Student: The starting design is a 65-residue minibinder against a polymerase nucleotidyl transferase domain-containing protein.

Starting design: SKKEVEKKIDKIKAIVDRLKKKHPEYKELFSALADAMISQIRRFGFTPDEAQAVVDFFEALEKSL

Target: MGIRDKKMGTKLGFITPTLMQVFEFFLEDSRKEYHEREVVRRTGVSKGSANKILKLLTSLGFLTREEKGRLAIYRLNQKEATVKQFKILINTFELKPLTDKLKDISRRVVLFGSCAQGTDTKESDIDILVVTDEKEPTGEIISEFNRKSERKVAPITVDMNEYIKLKREDKPLYENIERGITLWEAE

Predicted complex (target, then binder):
Amino acid sequence: MGIRDKKMGTKLGFITPTLMQVFEFFLEDSRKEYHEREVVRRTGVSKGSANKILKLLTSLGFLTREEKGRLAIYRLNQKEATVKQFKILINTFELKPLTDKLKDISRRVVLFGSCAQGTDTKESDIDILVVTDEKEPTGEIISEFNRKSERKVAPITVDMNEYIKLKREDKPLYENIERGITLWEAE
Amino acid sequence: SKKEVEKKIDKIKAIVDRLKKKHPEYKELFSALADAMISQIRRFGFTPDEAQAVVDFFEALEKSL
């Protein structure tokens, strides 16, 4: 059964499942390099499709390709701006189920830190600010999300008064949050 | 606002049109990416910042190619 690794590409299956299976494989261990044969084996994508996708991802700047003898070696191009922006997109999409549950009890949800900058690693926490009067229910929702997630959401949960004070009392944190990505804001 | 998000969708379309003209060998991929991301923006009610992240991706892609 050549589909044992299909679960690796489910986060972005809505775009093009085969392309995303290959790309997300490189995102799992961003410093590792792979031959085409390893990509085929680990993703279950056909050899012909893998070759086309690897060439496409390289031409788009997502991967780098190095020839070593007769073999092509591929690696994620982590410092390229397109890869950073794609990581940001993945992070925002991954959080939509959480944001949907928080909408009803929060005034504002902001993604900040490395996940908002596209500099996150697989070991990075996901930093969010939640502005809410319902701190206990917010904590329960986040705890449930964290039980199912590979990376943990690390919330800063404040009411409006505490958020207003943050601007005065911890300006660097406030500015970091304000450079973030608003995932939800009540009118 | 809804108006801000629609402006960002218009910008995504403009970038994608330029990409398809400059790299016609990839035009079907660019169309598929744009259609998928615009659909997500509308279906899930993206904030302006979330829509901007999509704009930033396509701008980076254009600069890279």

How does it sit?

Tutor: Its second and third helices cover a largely hydrophobic surface. I mark target residues as such; all others are the binder's. F57 nestles among target F62, T82, Q85, F86 and L89, while helix 2 meets target F14, I15 and L89. D49 and T47 hydrogen-bond to target T182, and E50 forms a salt bridge with target K96. Every structure, gain, loss and neutral result here is a computational estimate, not a measurement.

Student: With that as the template, our running best, what does S31->D/Q40->G do?

Tutor: It is predicted to be tolerated, and the template stays. Position 31 has no stable target contact either way. Glycine gives up most of Q40's contact with target F14, while F44 gains one with target F93, which may compensate.

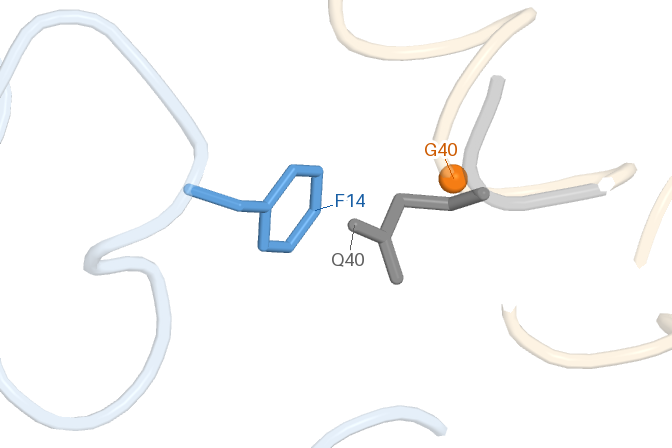
Q40->G beside target F14, with the old side chain gray, the new residue orange and target residues blue. These views use one predicted model apiece and draw its polar contacts as dashes; the text goes by what most predictions agree on, which may be fewer bonds.

Student: And Y26->L/F57->I?

Tutor: This variant scores below the template. Loop residue Y26 lay against target L56 and hydrogen-bonded to target S59, and F57 filled a hydrophobic pocket. Smaller aliphatic side chains may replace the rings poorly, but the model cannot place the variant reliably, and neither mutation is isolated.

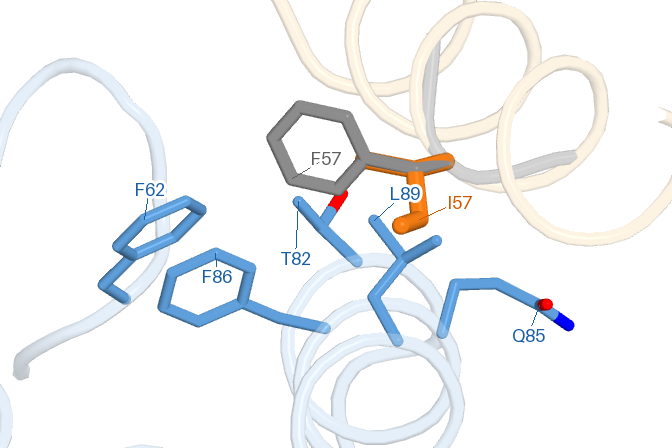
F57->I laid onto the earlier pose, among target F62, T82, Q85, F86 and L89.

Student: What about G45->D/D56->N?

Tutor: The pair is predicted to boost binding greatly and becomes the template. Loop position 45, previously without steady contact, now grazes target K96, while position 56 eases away from target Q85. An acid near that lysine may help, as may removing a charge from helix 3, but such light contacts don't explain so large a gain.

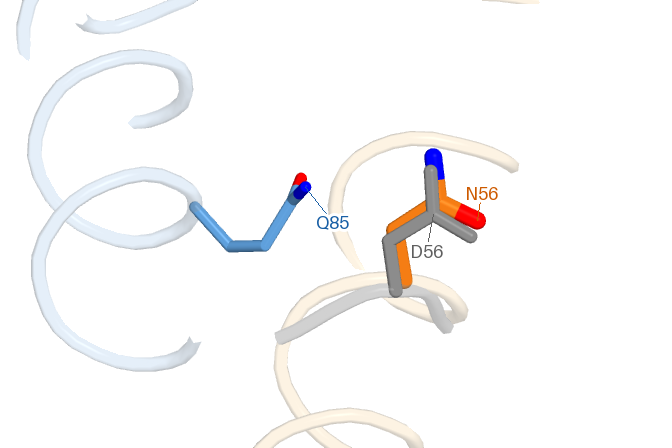
D56->N beside target Q85.

Student: How does D49->N/F57->M fare?

Tutor: By the model, it is far less likely to bind, and it has no dependable pose. Asparagine removes the charge from a hydrogen-bond partner of target T182, and flexible methionine replaces the flat ring against target F86 and L89. Either could be responsible.

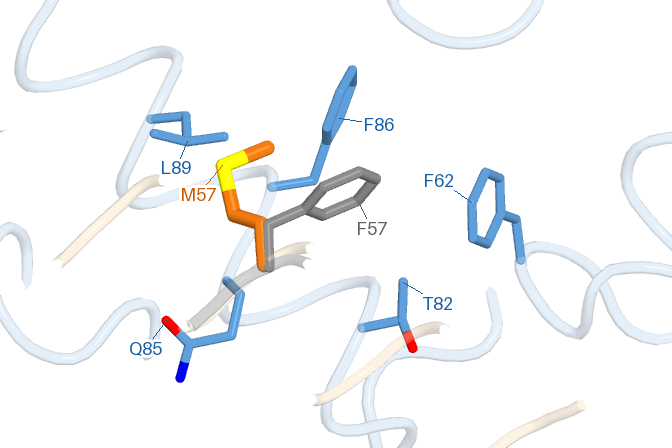
F57->M overlaid on the earlier pose, with target F62, T82, Q85, F86 and L89.

Student: And N56->T alone?

Tutor: It is predicted to be severely damaging. N56 only brushes target Q85, yet with threonine the binder's placement becomes uncertain. Unlike aspartate and asparagine, threonine branches next to the backbone and may fit awkwardly in helix 3, though the contacts offer no explanation.

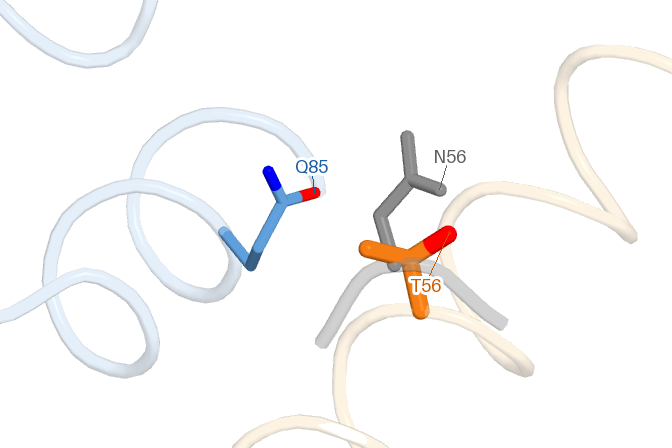
N56->T near target Q85.

Student: What does L33->M change?

Tutor: It scores about level with the template and isn't kept. Leucine in helix 2 rests on target I15, whereas methionine touches it only lightly. Both are hydrophobic and similar in size, so the exact fit seems to matter little.

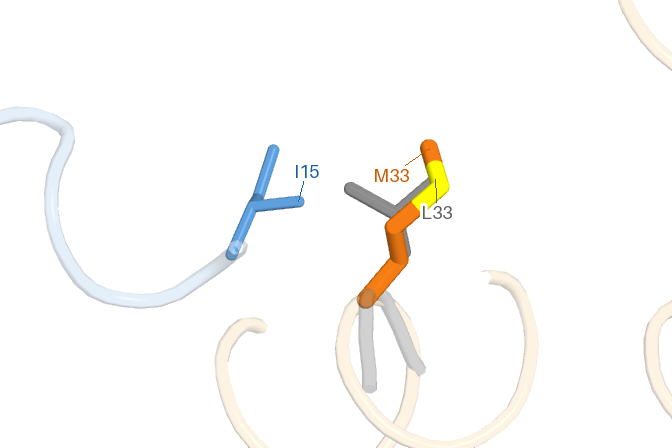
L33->M beside target I15.

Student: What about V16->T/D49->E?

Tutor: This is predicted to impair binding sharply, and no reliable pose emerges. V16 in helix 1 has no steady target contact, so a polar replacement might act through the fold. Glutamate keeps D49's charge but adds a carbon, possibly misplacing the hydrogen bonds to target T182.

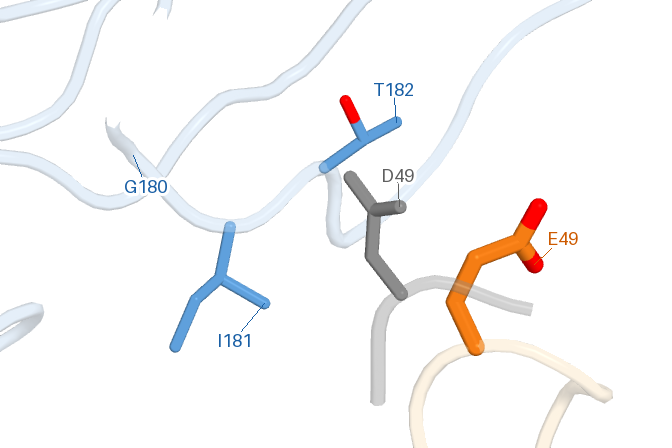
D49->E near target G180, I181 and T182.

Student: And R43->Q/D49->E?

Tutor: It scores far below the template too. Position 43 lacks steady target contact before and after. E49 still touches target T182 but loses the hydrogen bonds and the contact with target I181. T47 lets go of that strand, while E50 gains packing against target T92 and K96. Glutamate at 49 is the shared suspect, though it never appears alone.

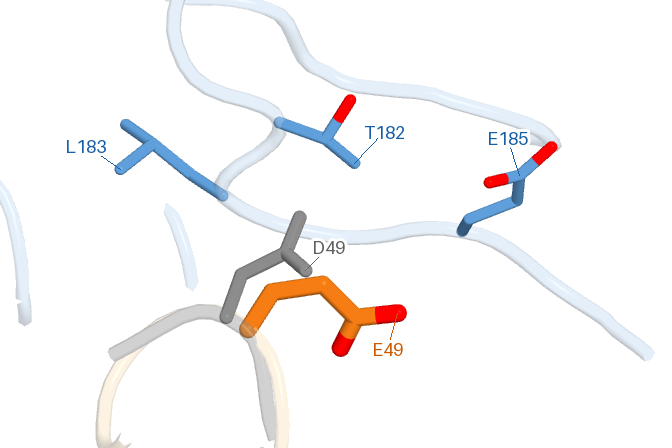
D49->E with the old binder laid onto the new pose, near target T182, L183 and E185.

Student: How about M37->L?

Tutor: It is predicted to be advantageous and joins the template. Methionine in helix 2 lay against target I15 and L89; leucine meets target F14 and F93. Its compact, less flexible side chain plausibly fits those aromatic rings better.

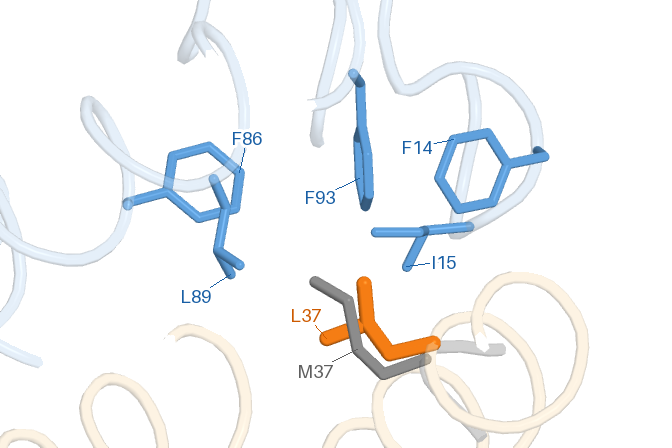
M37->L among target F14, I15, F86, L89 and F93.

Student: What happens with Y26->N/E50->F?

Tutor: The predicted effect is neutral, so the template stands. N26 loses the hydrogen bond to target S59 and most contact with target L56 and L60. F50 trades the salt bridge for packing against target L89 and T92. Elsewhere, V54 leaves target L89 and F44 settles against target K96. Gains and losses may cancel.

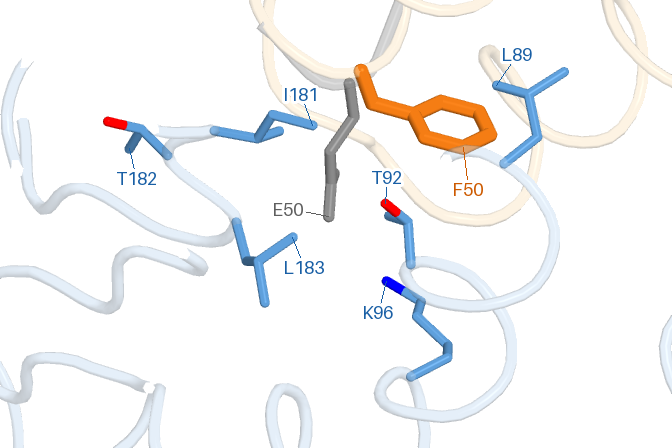
E50->F among target L89, T92, K96 and L183.

Student: And Y26->K/F44->Y?

Tutor: The model finds it about as likely to bind, and it isn't adopted. K26 hydrogen-bonds to the backbone of target S59 but lacks tyrosine's packing. Either ring at 44 just skims target K96. Helix 2 gains contacts while L61 and L65 lose some, suggesting a redistribution without net benefit.

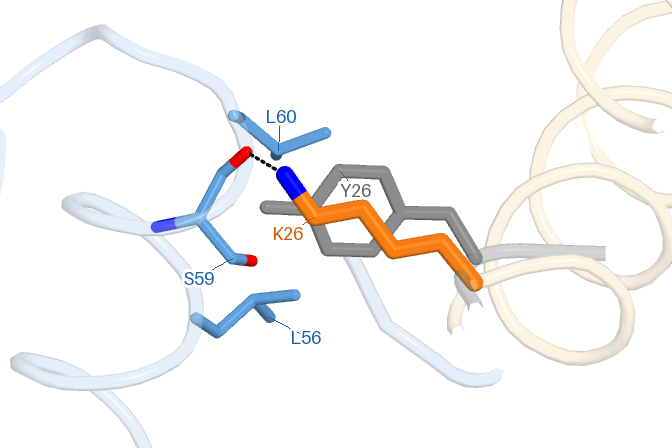
Y26->K near target L56, S59 and L60.

Student: What does F44->Y do by itself?

Tutor: It is predicted to be tolerated, leaving the template unchanged. Contact with target K96 stays marginal, so the added hydroxyl apparently contributes little. This suggests that Y26->K is roughly neutral too.

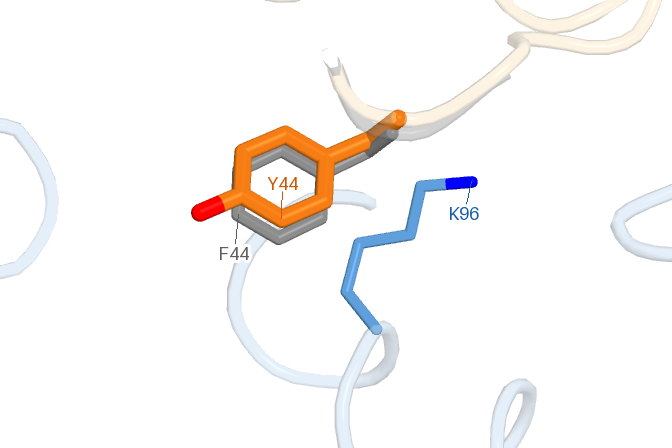
F44->Y beside target K96.

Student: What about S64->L?

Tutor: That mutation is predicted to diminish binding greatly. Serine, at the end of helix 3, lightly touches target L60, E80 and T82. Leucine presses against target E80, and hydrophobic bulk probably suits that charged spot poorly.

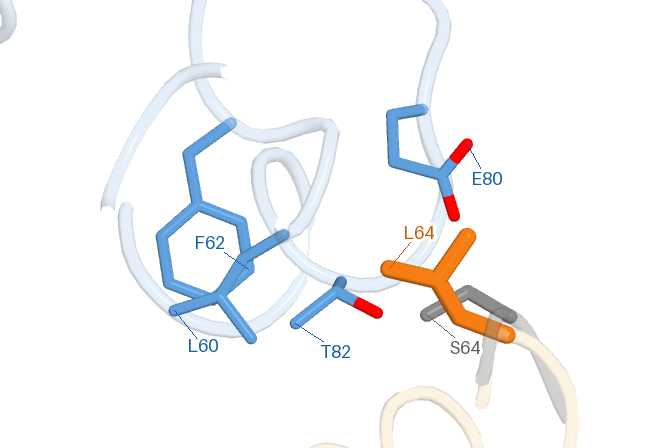
S64->L near target L60, F62, E80 and T82.

Student: And S64->D?

Tutor: It also scores far below the template. Aspartate gains hydrogen bonds to target A81 and T82 but brings its negative charge close to target E80, and repulsion may outweigh those bonds. Together, these variants suggest that the position prefers something small and uncharged.

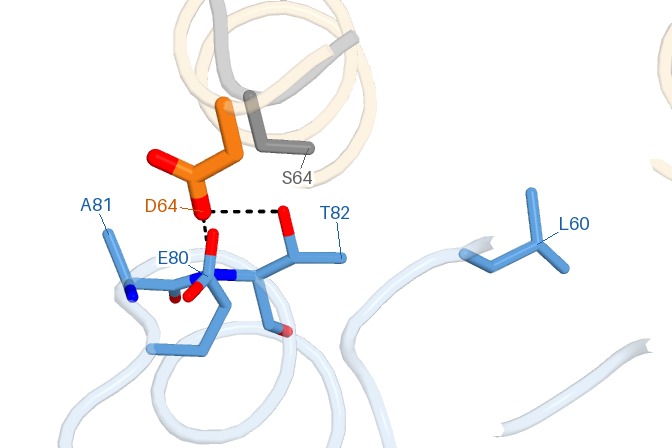
S64->D near target L60, E80, A81 and T82.

Student: How does A53->W/F57->W do?

Tutor: It is much less likely to bind, by the model, which finds no convincing placement. A53 only grazed target Q85, I88 and L89, while F57 already occupied the pocket. Two tryptophans a helical turn apart may overcrowd this face.

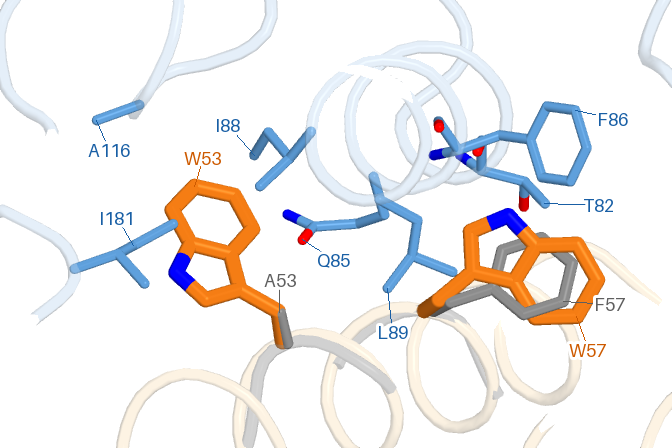
A53->W/F57->W laid onto the earlier pose, near target Q85, F86, I88 and L89.

Student: And L29->Q/Q40->Y?

Tutor: The pair is predicted to be highly damaging. Polar Q29 loses most of leucine's contact with target L56, and Y26's hydrogen bond to target S59 disappears. Y40 keeps contact with target F14 and adds a hydrogen bond to the backbone of target I15. Helix 3 contacts shift too. Lost hydrophobic packing may dominate, but the mutations' effects can't be separated.

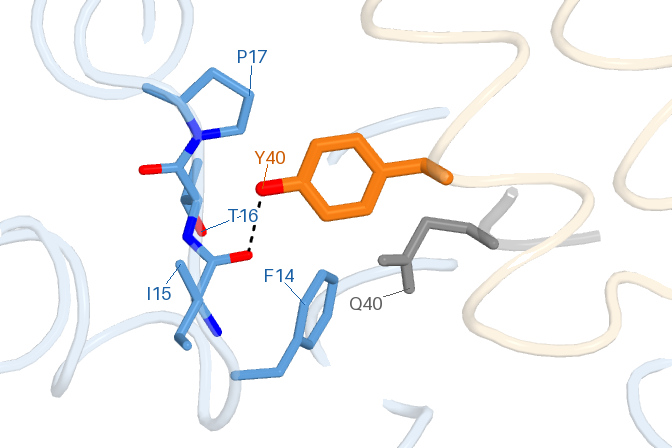
Q40->Y beside target F14, I15, T16 and P17.

Student: What does L33->M do now that the template has L37?

Tutor: Again it scores about the same and isn't kept. This time methionine rests on target I15 as leucine does, so either hydrophobic side chain seems adequate.

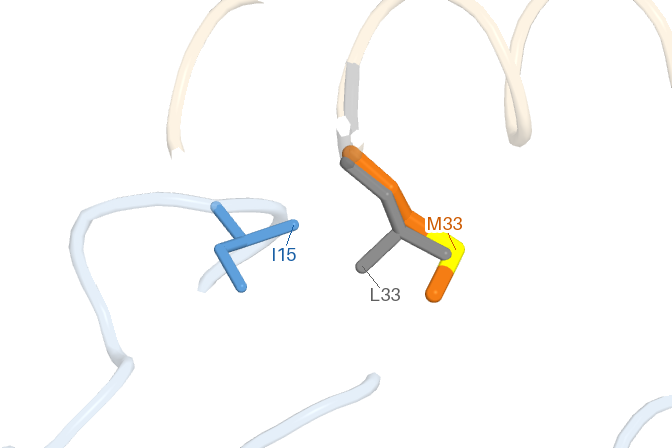
L33->M next to target I15.

Student: What about A36->G/D49->Y?

Tutor: This variant is predicted to improve binding and becomes the template. Glycine loosens contact with target F14 and I15. Y49 gives up aspartate's hydrogen bonds and lies along target T182, L183, W184 and E185, while L29, L37 and E50 gain contacts. The broad ring may repay the lost bonds as glutamate could not, although G36 may contribute. T47 releases the strand here too, so that loss alone is unlikely to explain the glutamate result.

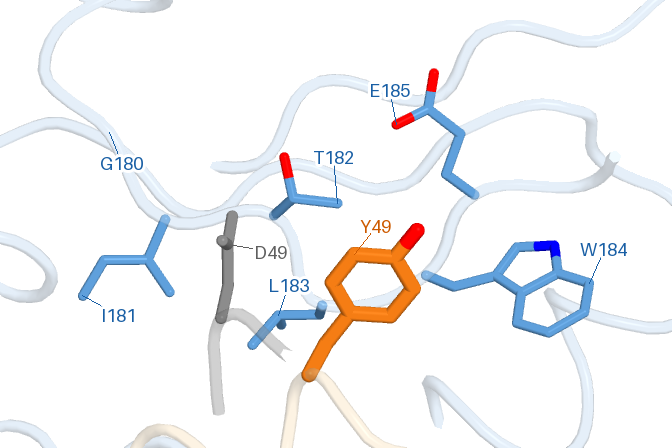
D49->Y along target residues G180 to E185.

Student: Which design is best overall?

Tutor: That one, carrying A36->G/M37->L/G45->D/D49->Y/D56->N. It scores far above the start, with a confidently predicted interface.

Final design: SKKEVEKKIDKIKAIVDRLKKKHPEYKELFSALADGLISQIRRFDFTPYEAQAVVNFFEALEKSL

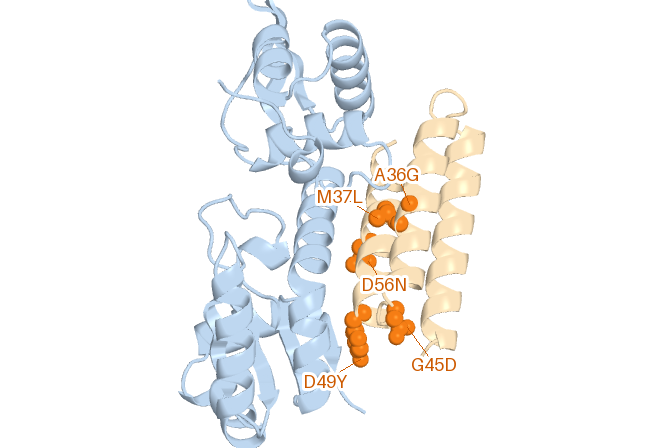
The final complex, with the target pale blue, the binder pale orange and side chains that differ from the start as orange spheres.

Student: So what does this target want from a binder?

Tutor: The predictions favor a hydrophobic center, with phenylalanine at 57 against target F86 and L89, and leucine at 37 against target F14 and F93. They favor tyrosine at 49 along the target's T182 to E185 strand together with G36, and D45 together with N56, though credit within each pair is unresolved. Around these, L29 covers target L56 and L60, E50 pairs with target K96, and the backbones of A60 and L61 hydrogen-bond to target T82. Positions 33 and 44 accept similar side chains, and 26 and 50 show some latitude.

The predictions argue against threonine at 56 and against bulk or negative charge at 64, where serine fits. On the weaker evidence of paired mutations, they also disfavor replacing F57, placing glutamate at 49, and combining Q29 with Y40.